A phenylalanine near the front of the target's chain is the most distinctive feature of this site: it lies in a strand whose backbone is open to pairing, and the antibody gathers several nonpolar side chains around it. The target is a 3CxxC-type domain-containing protein from Sordariomycetes, and the sequence shown may be only one domain of it.

Target sequence: MSTETRFSFMFPSLHDEIVDAVTEDMGEPWFNHDEDDVHADNEYATHVMGRFTCDNPTCSKGSWGSKKVAILIQRYRNNGYNAIVFNQRCGSCNALGTFEIDEKSYIERVAYRLKKWAGVRMERQPYSTKKGLPHRRELCEGCRLGYCQEG

The binder is an antibody Fv, numbered sequentially along each chain.

Starting VH and VL: VH: QVQLVQSGAEVKKPGASVKLSCKASGFTLGTSFISWVRQAPGQGLEWMGEILSIFGIINYAQKFQGRVTITADTSTSTAYMELSSLRSEDTAVYYCARLRYEYESGGTSSSDVYFSSWGQGTLVTVSS VL: DIQMTQSPSSLSASVGDKVTITCHASQGIKNFLAWYQQKPGKAPKPLIYAASKLASGVPSRFSGGGSGADYTLTISSLQPEDFATYYCQQLYSLPYTFGQGTKVEIK

Here is the predicted structure of the unmutated complex.
């Protein structure tokens, strides 16, 4: 049986939502499926929200929420983008688990970044949490503890 | 086109430290996990740790915790590994390796991983 | 830590033979398993990822199988360039761990 445990995630199914969110302001973006493409001309590291579940059968951890899920947003020429979300590891067993993204936070963060790169004048950042670049090792520590409720 | 080029061989005495470099080209260093893996003479491969520098994520194998420091300088596209308090059993070839994400065809949201690119290796000899 | 145990430790075979190497993990690893080939004095080269998928540029005579805790690498028709040491590796849980290696010698 194939499991859906992963190292990282892309969400091409959310591309239409991104298009709806940005096109009037910056024109239609296109989603680049390639990861680590050297042709990215800008990138921004920030956070989204989601819920992780440890599915390691030798581990008693369950699920945890996180407001500090690492997302790398990459820009490509002609309104291209990619957004890569990195899994967290279980704080008890260090294994990968399953992940359910908070789609609203993804759409808001990616759309905001694309518009900002396009020079669109923005109101205050919609997340209001003052979250920017991730803290070193904080994501790993949250995963190791198994309780990542704080943004 | 992806390349990892490592610094040259080192000879050290027990108790010393060594700092190895791994220069990347053909990809953006800071957005890929870079691992350090060593191989003692005639033995197998041993993962030491990893860095994803754009997020400041660093993980070490517990065996090396406290002795290993992995860093990266994205302005020079170079990753580093420093191992302190060297012992004769630290004699090994040290590799840097890039973790590659592979997505299934059809644009799925999931990736599989493996070490796709390896540096040529750096021999560190610790002589007593 | 997840221990990876390969079998056999070494083998000798003739060109054209089918070779099978096994890898046992101390727990299930959800197909986060890769195989590498290493020739003397060289860095490892990826062969298989996700238990059964071929890495780019790898000849189709290499195949991987298995699930759960038990995996195999098969070379369907051994070629002279296939003499090497082969390693499995799990990538499910940190620290990433390798099998001890299987040396394949061409007779």
């Amino acid at each position: 049986m194939s499991t859906e445990t992963r190292f990282s995630f892309m969400f091409p199914s959310l591309h239409d939502e991104i298009v709806d969110a940005v096109t009037e302001d910056m024109g239609e973006p296109w989603f680049n499926h390639d990861e680590d493409d050297v042709h990215a001309d800008n990138e921004y590291a920030t956070h989204v929200m989601g819920r992780f579940t440890c599915d390691n059968p030798t581990c008693s951890k369950g699920s945890w929420g996180s407001k500090k899920v690492a997302i790398l947003i990459q820009r490509y020429r002609n309104n291209g983008y990619n957004a890569i979300v990195f899994n967290q590891r279980c704080g008890s067993c260090n294994a990968l688990g399953t992940f359910e993204i908070d789609e609203k936070s993804y759409i808001e963060r990616v759309a905001y970044r694309l518009k900002k790169w396009a020079g669109v004048r923005m109101e205050r950042q919609p997340y209001s949490t003052k979250k920017g670049l991730p803290h070193r090792r904080e994501l790993c520590e949250g995963c190791r503890l198994g309780y990542c409720q704080e943004g | 086109q992806v390349q990892l080029v490592q610094s040259g061989a080192e000879v050290k005495k027990p108790g010393a430290s060594v700092k190895l470099s791994c220069k990347a080209s053909g990809f953006t260093l800071g957005t890929s996990f870079i691992s350090w893996v060593r191989q003692a003479p005639g033995q197998g491969l041993e993962w030491m740790g990893e860095i994803l520098s754009i997020f400041g994520i660093i993980n070490y194998a517990q065996k090396f915790q406290g002795r290993v420091t992995i860093t990266a300088d994205t302005s020079t596209s170079t990753a580093y590994m420093e191992l302190s308090s060297l012992r004769s059993e630290d004699t090994a070839v040290y590799y840097c390796a890039r973790l590659r994400y592979e997505y299934e065809s059809g644009g799925t949201s999931s990736s599989d991983v493996y070490f796709s690119s390896w540096g040529q290796g750096t021999l560190v000899t610790v002589s007593s | 830590d997840i221990q990876m145990t390969q079998s056999p430790s070494s083998l000798s075979a003739s060109v054209g033979d089918k070779v099978t190497i096994t890898c046992h993990a101390s727990q299930g690893i959800k197909n986060f398993l890769a195989w590498y080939q290493q020739k003397p004095g060289k860095a490892p080269k990826p062969l298989i990822y996700a238990a059964s998928k071929l890495a780019s540029g790898v000849p189709s005579r290499f195949s991987g199988g298995g699930s759960g805790a038990d995996y195999t690498l098969t070379i369907s028709s051994l070629q002279p360039e296939d003499f090497a040491t082969y390693y499995c590796q799990q990538l499910y849980s940190l620290p990433y761990t390798f099998g001890q290696g299987t040396k394949v010698e061409i007779k």

That phenylalanine is the target's F7. In the starting model, VH F33, L99, Y101 and V113 all touch it, while the backbones of VH S109 and S111 pair with the target's M10 and S8. VH F55 covers a nonpolar patch made by A45, A70, I71, L72 and F86. VL works on the target's loops, around T5, D55 to T58, and R89 to L96.

Everything here, structures and outcomes alike, comes from computation; no effect has been checked at the bench. Each mutant is compared with the baseline, the best design so far.

## Trial 1: VL S93L

This replacement is in CDR-L3, where a serine becomes a leucine. If S93L goes ahead, the baseline is predicted to remain the better binder of the target, by a wide margin. In the baseline, the S93 side chain hydrogen-bonds to the backbone of the target's C93 and rests against A95. The model cannot place L93 reliably. Leucine is larger and cannot hydrogen-bond through its side chain, which probably suits this spot poorly. The baseline stays unchanged.

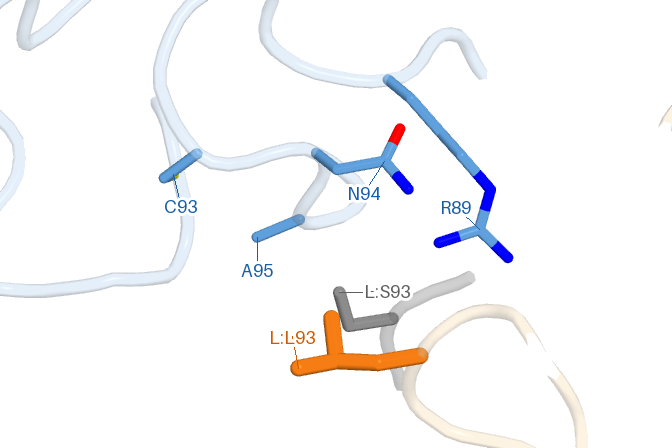
VL S93L, with the old side chain in gray, the new one in orange and the target's R89, C93, N94 and A95 in blue. Only one of the repeated predictions is pictured each time, with dashes for its possible hydrogen bonds; a bond that most other predictions lack is treated as absent in the text.

## Trial 2: VH I58E / VL Q27Y

One replacement puts a glutamate in CDR-H2, the other a tyrosine in CDR-L1. The mutant bearing I58E/Q27Y is predicted to perform like the baseline. VH position 58 has no lasting contact with the target before or after. VL Q27 hydrogen-bonds to the target's N56 and T58 and touches T58; Y27 gives up those hydrogen bonds but packs against both residues. The tyrosine's aromatic contact may offset the lost polar ones. Neither replacement is carried forward.

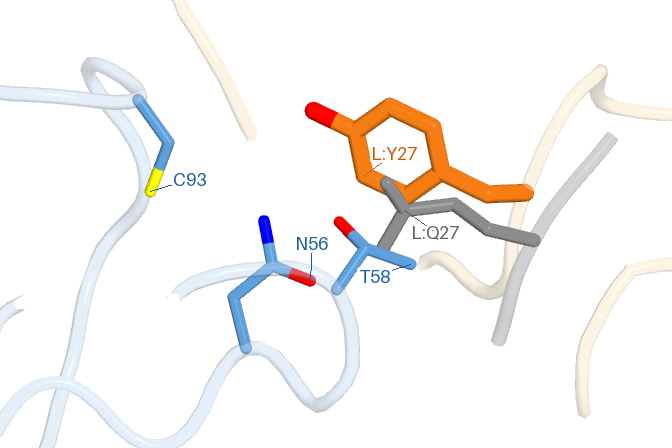
VL Q27Y beside the target's N56, T58 and C93.

## Trial 3: VH T31L / S32N

These neighbors sit in CDR-H1. Taken together, T31L/S32N may well bind the target more tightly than the baseline, according to the prediction. T31 already rests on the target's L72, and L31 does the same. Position 32 makes no steady contact as either serine or asparagine. Leucine offers L72 more nonpolar surface than threonine does, which may help, but the contacts hardly change and the pair was not separated. Both replacements join the baseline.

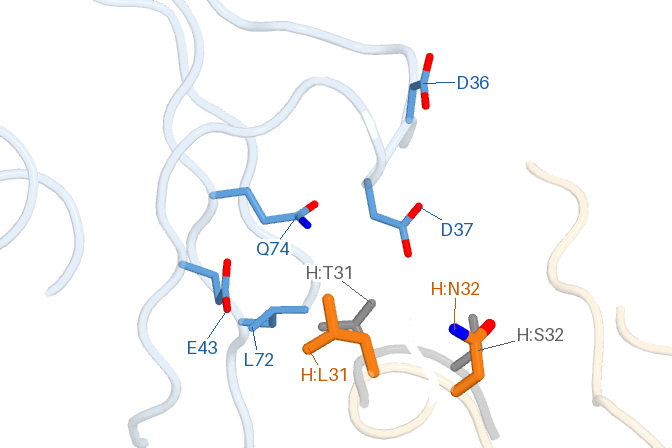
VH T31L and S32N near the target's D36, D37, E43, L72 and Q74.

## Trial 4: VH Y103P / T108S

Both positions lie in CDR-H3. If Y103P/T108S goes ahead, the baseline is predicted to be matched as a binder of the target. Y103 hydrogen-bonds to the target's S8 and packs on M10 and E35. P103 keeps the packing and adds I84, but has no side-chain group to make the hydrogen bond. T108 only grazes F9, M10 and P12, and S108 loses even that. The added nonpolar contact may balance the lost polar one, though the whole pose also shifts, which blurs the comparison. The baseline stays as it was.

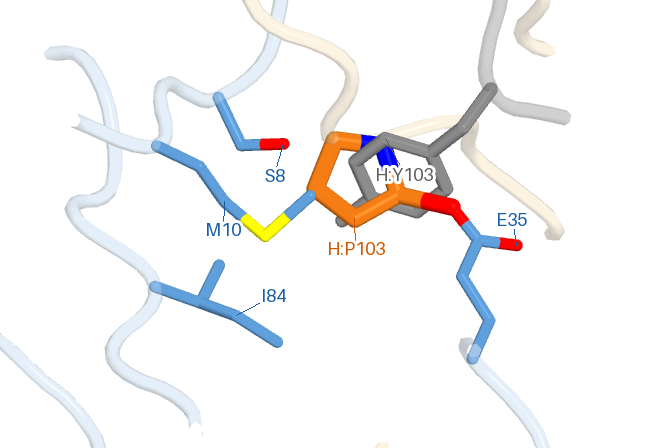
VH Y103P with the old binder laid onto the new pose, alongside the target's S8, M10, E35 and I84.

## Trial 5: VL F32L / S93M

The first replacement is in CDR-L1; the second returns to position 93 in CDR-L3. The mutant bearing F32L/S93M is predicted to underperform the baseline by a wide margin. F32 packs on the target's T5, R6 and L96, whereas L32 reaches only T5. M93 touches C93, N94 and A95 but gives up the serine's hydrogen bond to the backbone of C93. Elsewhere, VL Q27 loses its hydrogen bond to T58. Leucine lacks the broad aromatic face of phenylalanine, a likely part of the loss, but the two replacements cannot be told apart. Neither is kept.

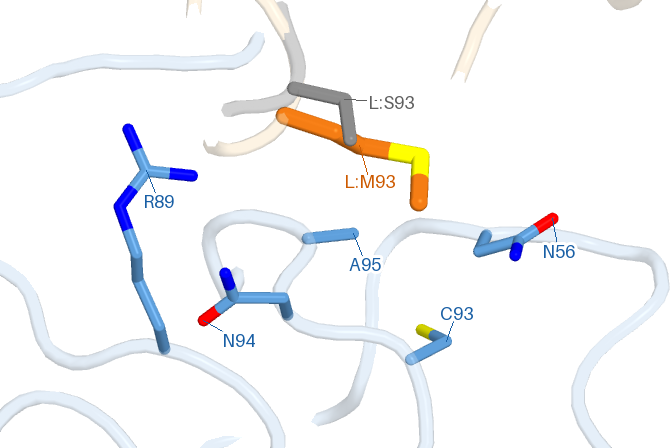
VL S93M among the target's N56, R89, C93, N94 and A95.

## Trial 6: VH Y101R

This single replacement puts an arginine in the middle of CDR-H3. Taken alone, the Y101R mutant may well bind the target more tightly than the baseline, the model predicts. Y101 packs on the target's F7 and F86. R101 keeps both contacts and adds a salt bridge with E35, while the backbone of VH S111 gains a hydrogen bond to that of F7. A positive charge facing a negative one is the likely source of the gain. Y101R is carried forward.

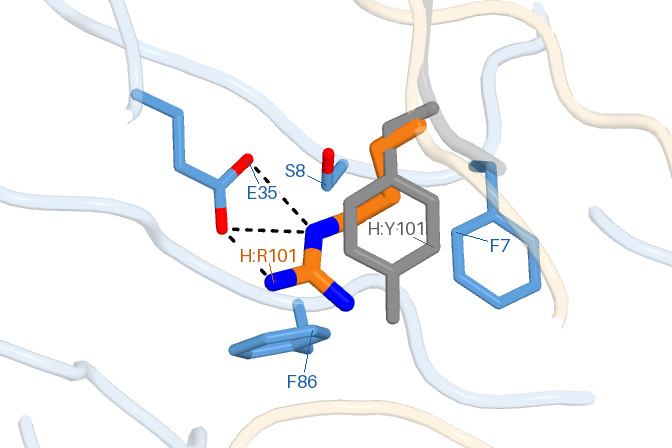
VH Y101R with the target's F7, S8, E35 and F86.

## Trial 7: VH L31T / L52F

The first replacement restores the original threonine in CDR-H1; the second puts a phenylalanine in CDR-H2. If L31T/L52F goes ahead, the baseline is predicted to be matched as a binder of the target. L31 packs on the target's E43 and L72, and T31 keeps only L72. Position 52 rests on F86 as either leucine or phenylalanine. The larger ring at 52 may make up for the smaller side chain at 31, or neither may matter much; the pair cannot say which. The baseline keeps L31 and L52.

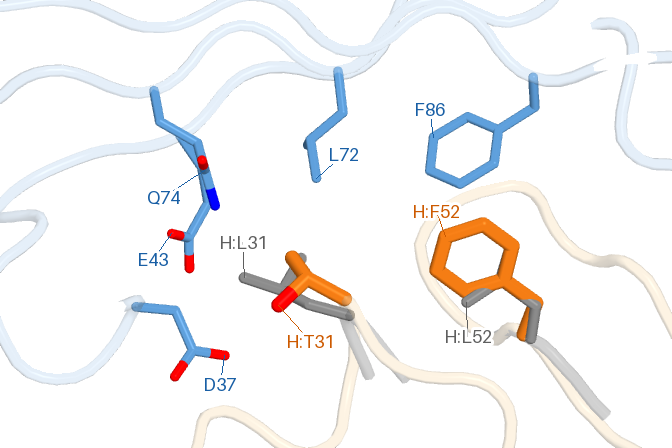
VH L31T and L52F around the target's D37, E43, L72, Q74 and F86.

## Trial 8: VH F55Y / D112S

One replacement is in CDR-H2, the other in CDR-H3. The mutant bearing F55Y/D112S is predicted to underperform the baseline by a wide margin. F55 packs on the target's A45, A70, I71, L72 and F86, and D112 forms a salt bridge with R6. The model places neither new side chain with confidence. Tyrosine brings a polar hydroxyl to a nonpolar patch, and serine has no charge to offer R6; either could hurt, and the trial does not isolate them. Both are dropped.

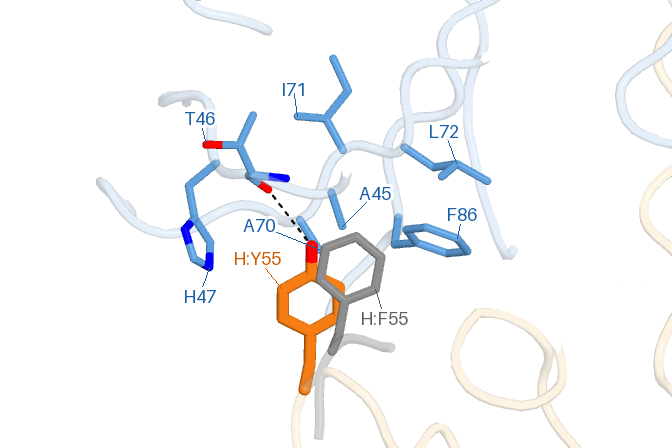
VH F55Y over the target's A45, T46, H47, A70, I71, L72 and F86.

## Trial 9: VH N32Y / S109L

These replacements are in CDR-H1 and CDR-H3. Taken together, N32Y/S109L may well bind the target more tightly than the baseline, again as a prediction. N32 hydrogen-bonds to the target's D37, while Y32 packs against it. L109 keeps the backbone pairing with M10 that S109 makes, and its side chain now packs on M10, P12 and H33. VH T28 also gains a hydrogen bond to D37, and VH T108 a contact with F9. The leucine's added nonpolar surface is a plausible contributor, though the trial does not separate it from Y32. Both are carried forward.

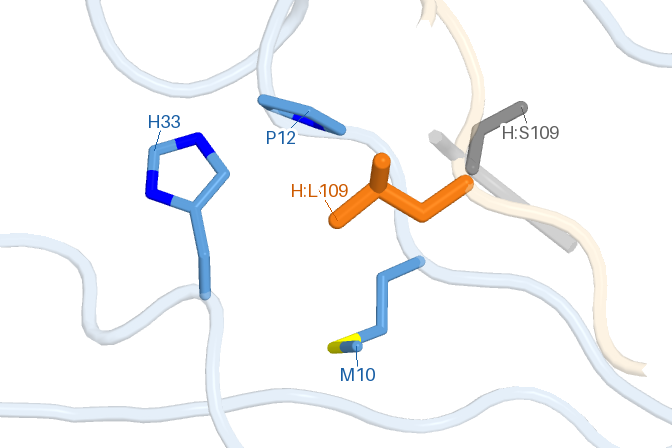
VH S109L against the target's M10, P12 and H33.

## Trial 10: VH R101E / L109Y

Both replacements fall on CDR-H3 positions changed earlier. If R101E/L109Y goes ahead, the baseline is predicted to remain much the better binder of the target. E101 keeps F7 and gains a hydrogen bond to S8, but loses F86 and the salt bridge with the target's E35. Y109 touches F9, M10 and P12, without H33 or the backbone pairing with M10. VH Y103, T108 and S110 all lose contact with F9. Setting a negative charge near E35 is probably unfavorable, though Y109 may share the blame. The baseline keeps R101 and L109.

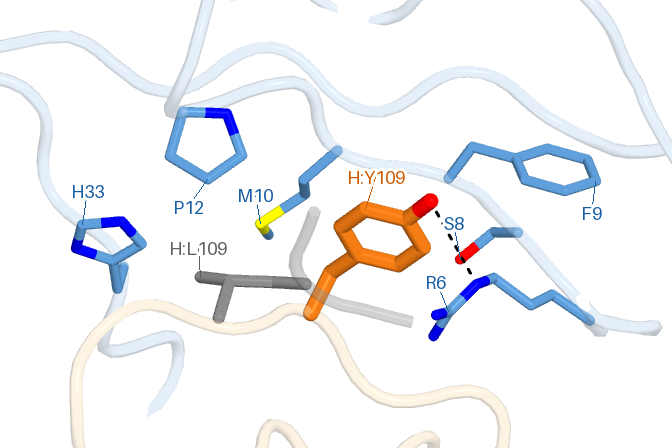
VH L109Y near the target's R6, S8, F9, M10, P12 and H33.

## Trial 11: VH F33I / G106Q

The first replacement is in CDR-H1, the second in CDR-H3. The mutant bearing F33I/G106Q is predicted to underperform the baseline by a wide margin. I33 still packs on the target's F7, as F33 does. G106 skims P12, and Q106 skims H33 instead. VH Y103 loses its contact with F9. Isoleucine cannot offer F7 an aromatic partner, which may matter, but these modest contact changes do not explain so large a drop. Neither replacement is kept.

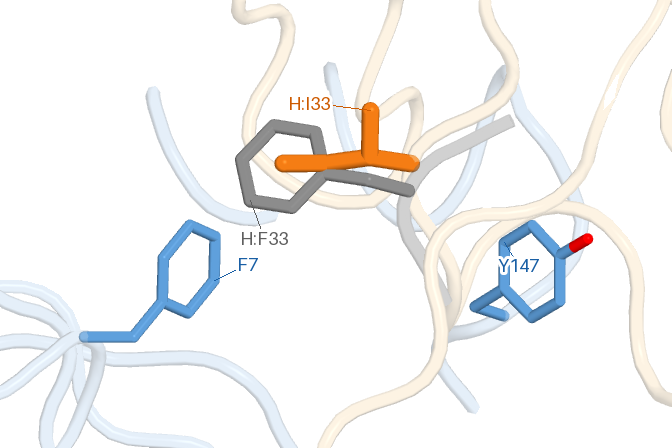
VH F33I beside the target's F7 and Y147.

## Trial 12: VH I54V / L109S

This mutant shortens a CDR-H2 side chain and restores the original serine in CDR-H3. Taken together, I54V/L109S may well bind the target far less tightly than the baseline, the model predicts. I54 packs on the target's A45, where V54 makes only marginal contact. S109 loses M10, P12 and H33 and merely grazes E4. The pose shifts, VH T28 loses its hydrogen bonds to D37, and R101 comes away from F7. Both replacements remove nonpolar surface, a likely factor, but their shares are unknown. The baseline stands.

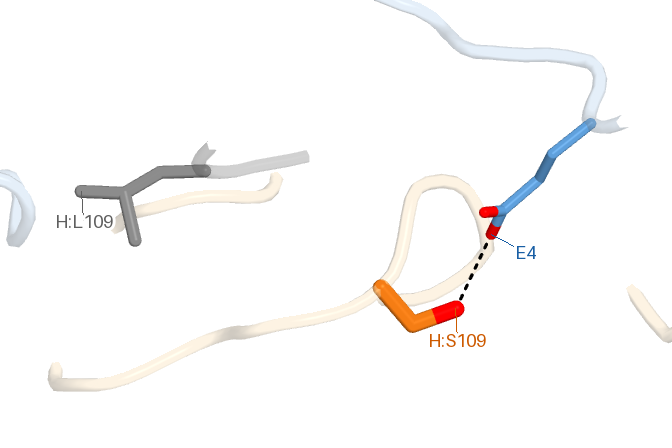
VH L109S with the old binder laid onto the new pose, near the target's E4.

## Trial 13: VH I54M / N59L

Both replacements are in CDR-H2. If I54M/N59L goes ahead, the baseline is predicted to remain much the better binder of the target. I54 rests on the target's A45, while N59 has no steady contact to lose. Neither new side chain is placed reliably. Methionine is nonpolar too, so polarity does not account for the result at 54; its longer, more flexible chain may fit less well, but the contacts cannot settle this. Both are set aside.

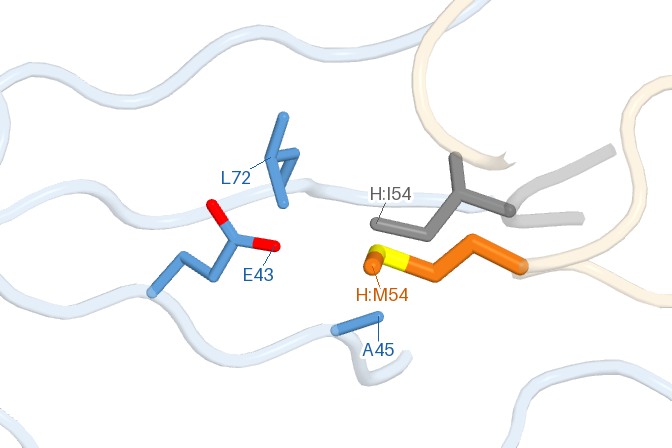
VH I54M near the target's E43, A45 and L72.

## Trial 14: VH L99A / VL Y92G

One replacement trims CDR-H3, the other CDR-L3. The mutant bearing L99A/Y92G is predicted to underperform the baseline by a wide margin. L99 packs on the target's F7. Y92 hydrogen-bonds through its side chain to D55 and the backbone of N56, packs on N56 and A95, and uses its own backbone to bond R89 and L96. The model places neither A99 nor G92 with confidence. Losing a large nonpolar side chain and an aromatic, polar one is the likely cause, in unknown proportions. The baseline is unchanged.

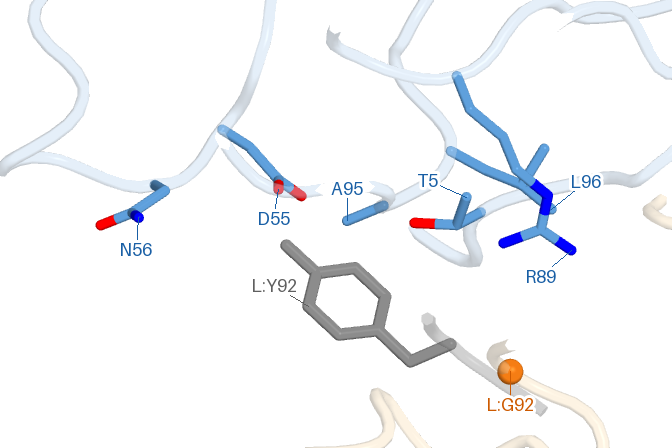
VL Y92G among the target's T5, D55, N56, R89, A95 and L96.

## The final design

The overall best is the baseline left by trial 9. It carries T31L, S32Y (reached through N32), Y101R and S109L in VH, with VL unchanged, and it is predicted to bind far better than the start.

Final VH and VL: VH: QVQLVQSGAEVKKPGASVKLSCKASGFTLGLYFISWVRQAPGQGLEWMGEILSIFGIINYAQKFQGRVTITADTSTSTAYMELSSLRSEDTAVYYCARLRREYESGGTLSSDVYFSSWGQGTLVTVSS VL: DIQMTQSPSSLSASVGDKVTITCHASQGIKNFLAWYQQKPGKAPKPLIYAASKLASGVPSRFSGGGSGADYTLTISSLQPEDFATYYCQQLYSLPYTFGQGTKVEIK

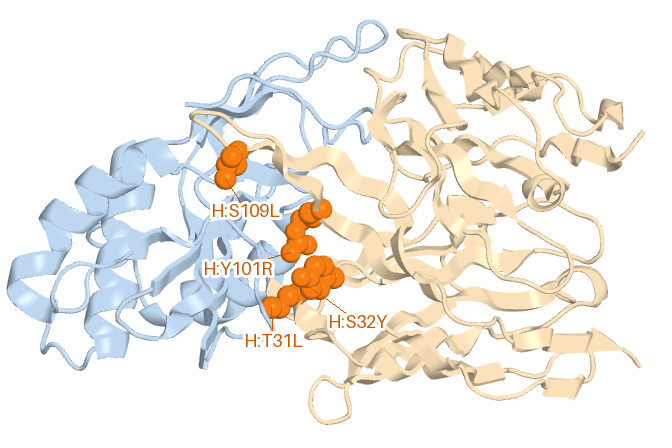
The whole final complex, with the target in pale blue, the binder in pale orange and the side chains that differ from the start as orange spheres.

## What this target wants from a binder

The predictions favor a VH that joins nonpolar packing to a few well-placed charges. Around the target's F7, they favor keeping F33 and L99, though each was tested only alongside another replacement. At VH 101, arginine has the clearest support: it was tested alone, and it reaches both F7 and E35. Glutamate there appears in a much weaker mutant.

At VH 109, leucine suits the surface formed by M10, P12 and H33. Serine and tyrosine both appear in weaker mutants, always with a partner. In CDR-H2, F55 suits the nonpolar patch and I54 suits A45; valine and methionine at 54 both came with large predicted losses, again in pairs. D112 is worth keeping opposite R6, with the same doubt. VH 31 looks more tolerant, since threonine paired with F52 matches leucine.

In VL, position 93 favors a small, polar serine: leucine alone is predicted to be much worse, and methionine fares badly alongside F32L. Aromatic residues at 32 and 92 look valuable but were not isolated, while position 27 seems to accept glutamine or tyrosine. Overall, the predictions advise against bulk at VL 93, negative charge near the target's E35, and trimming the side chains that cover its nonpolar surface.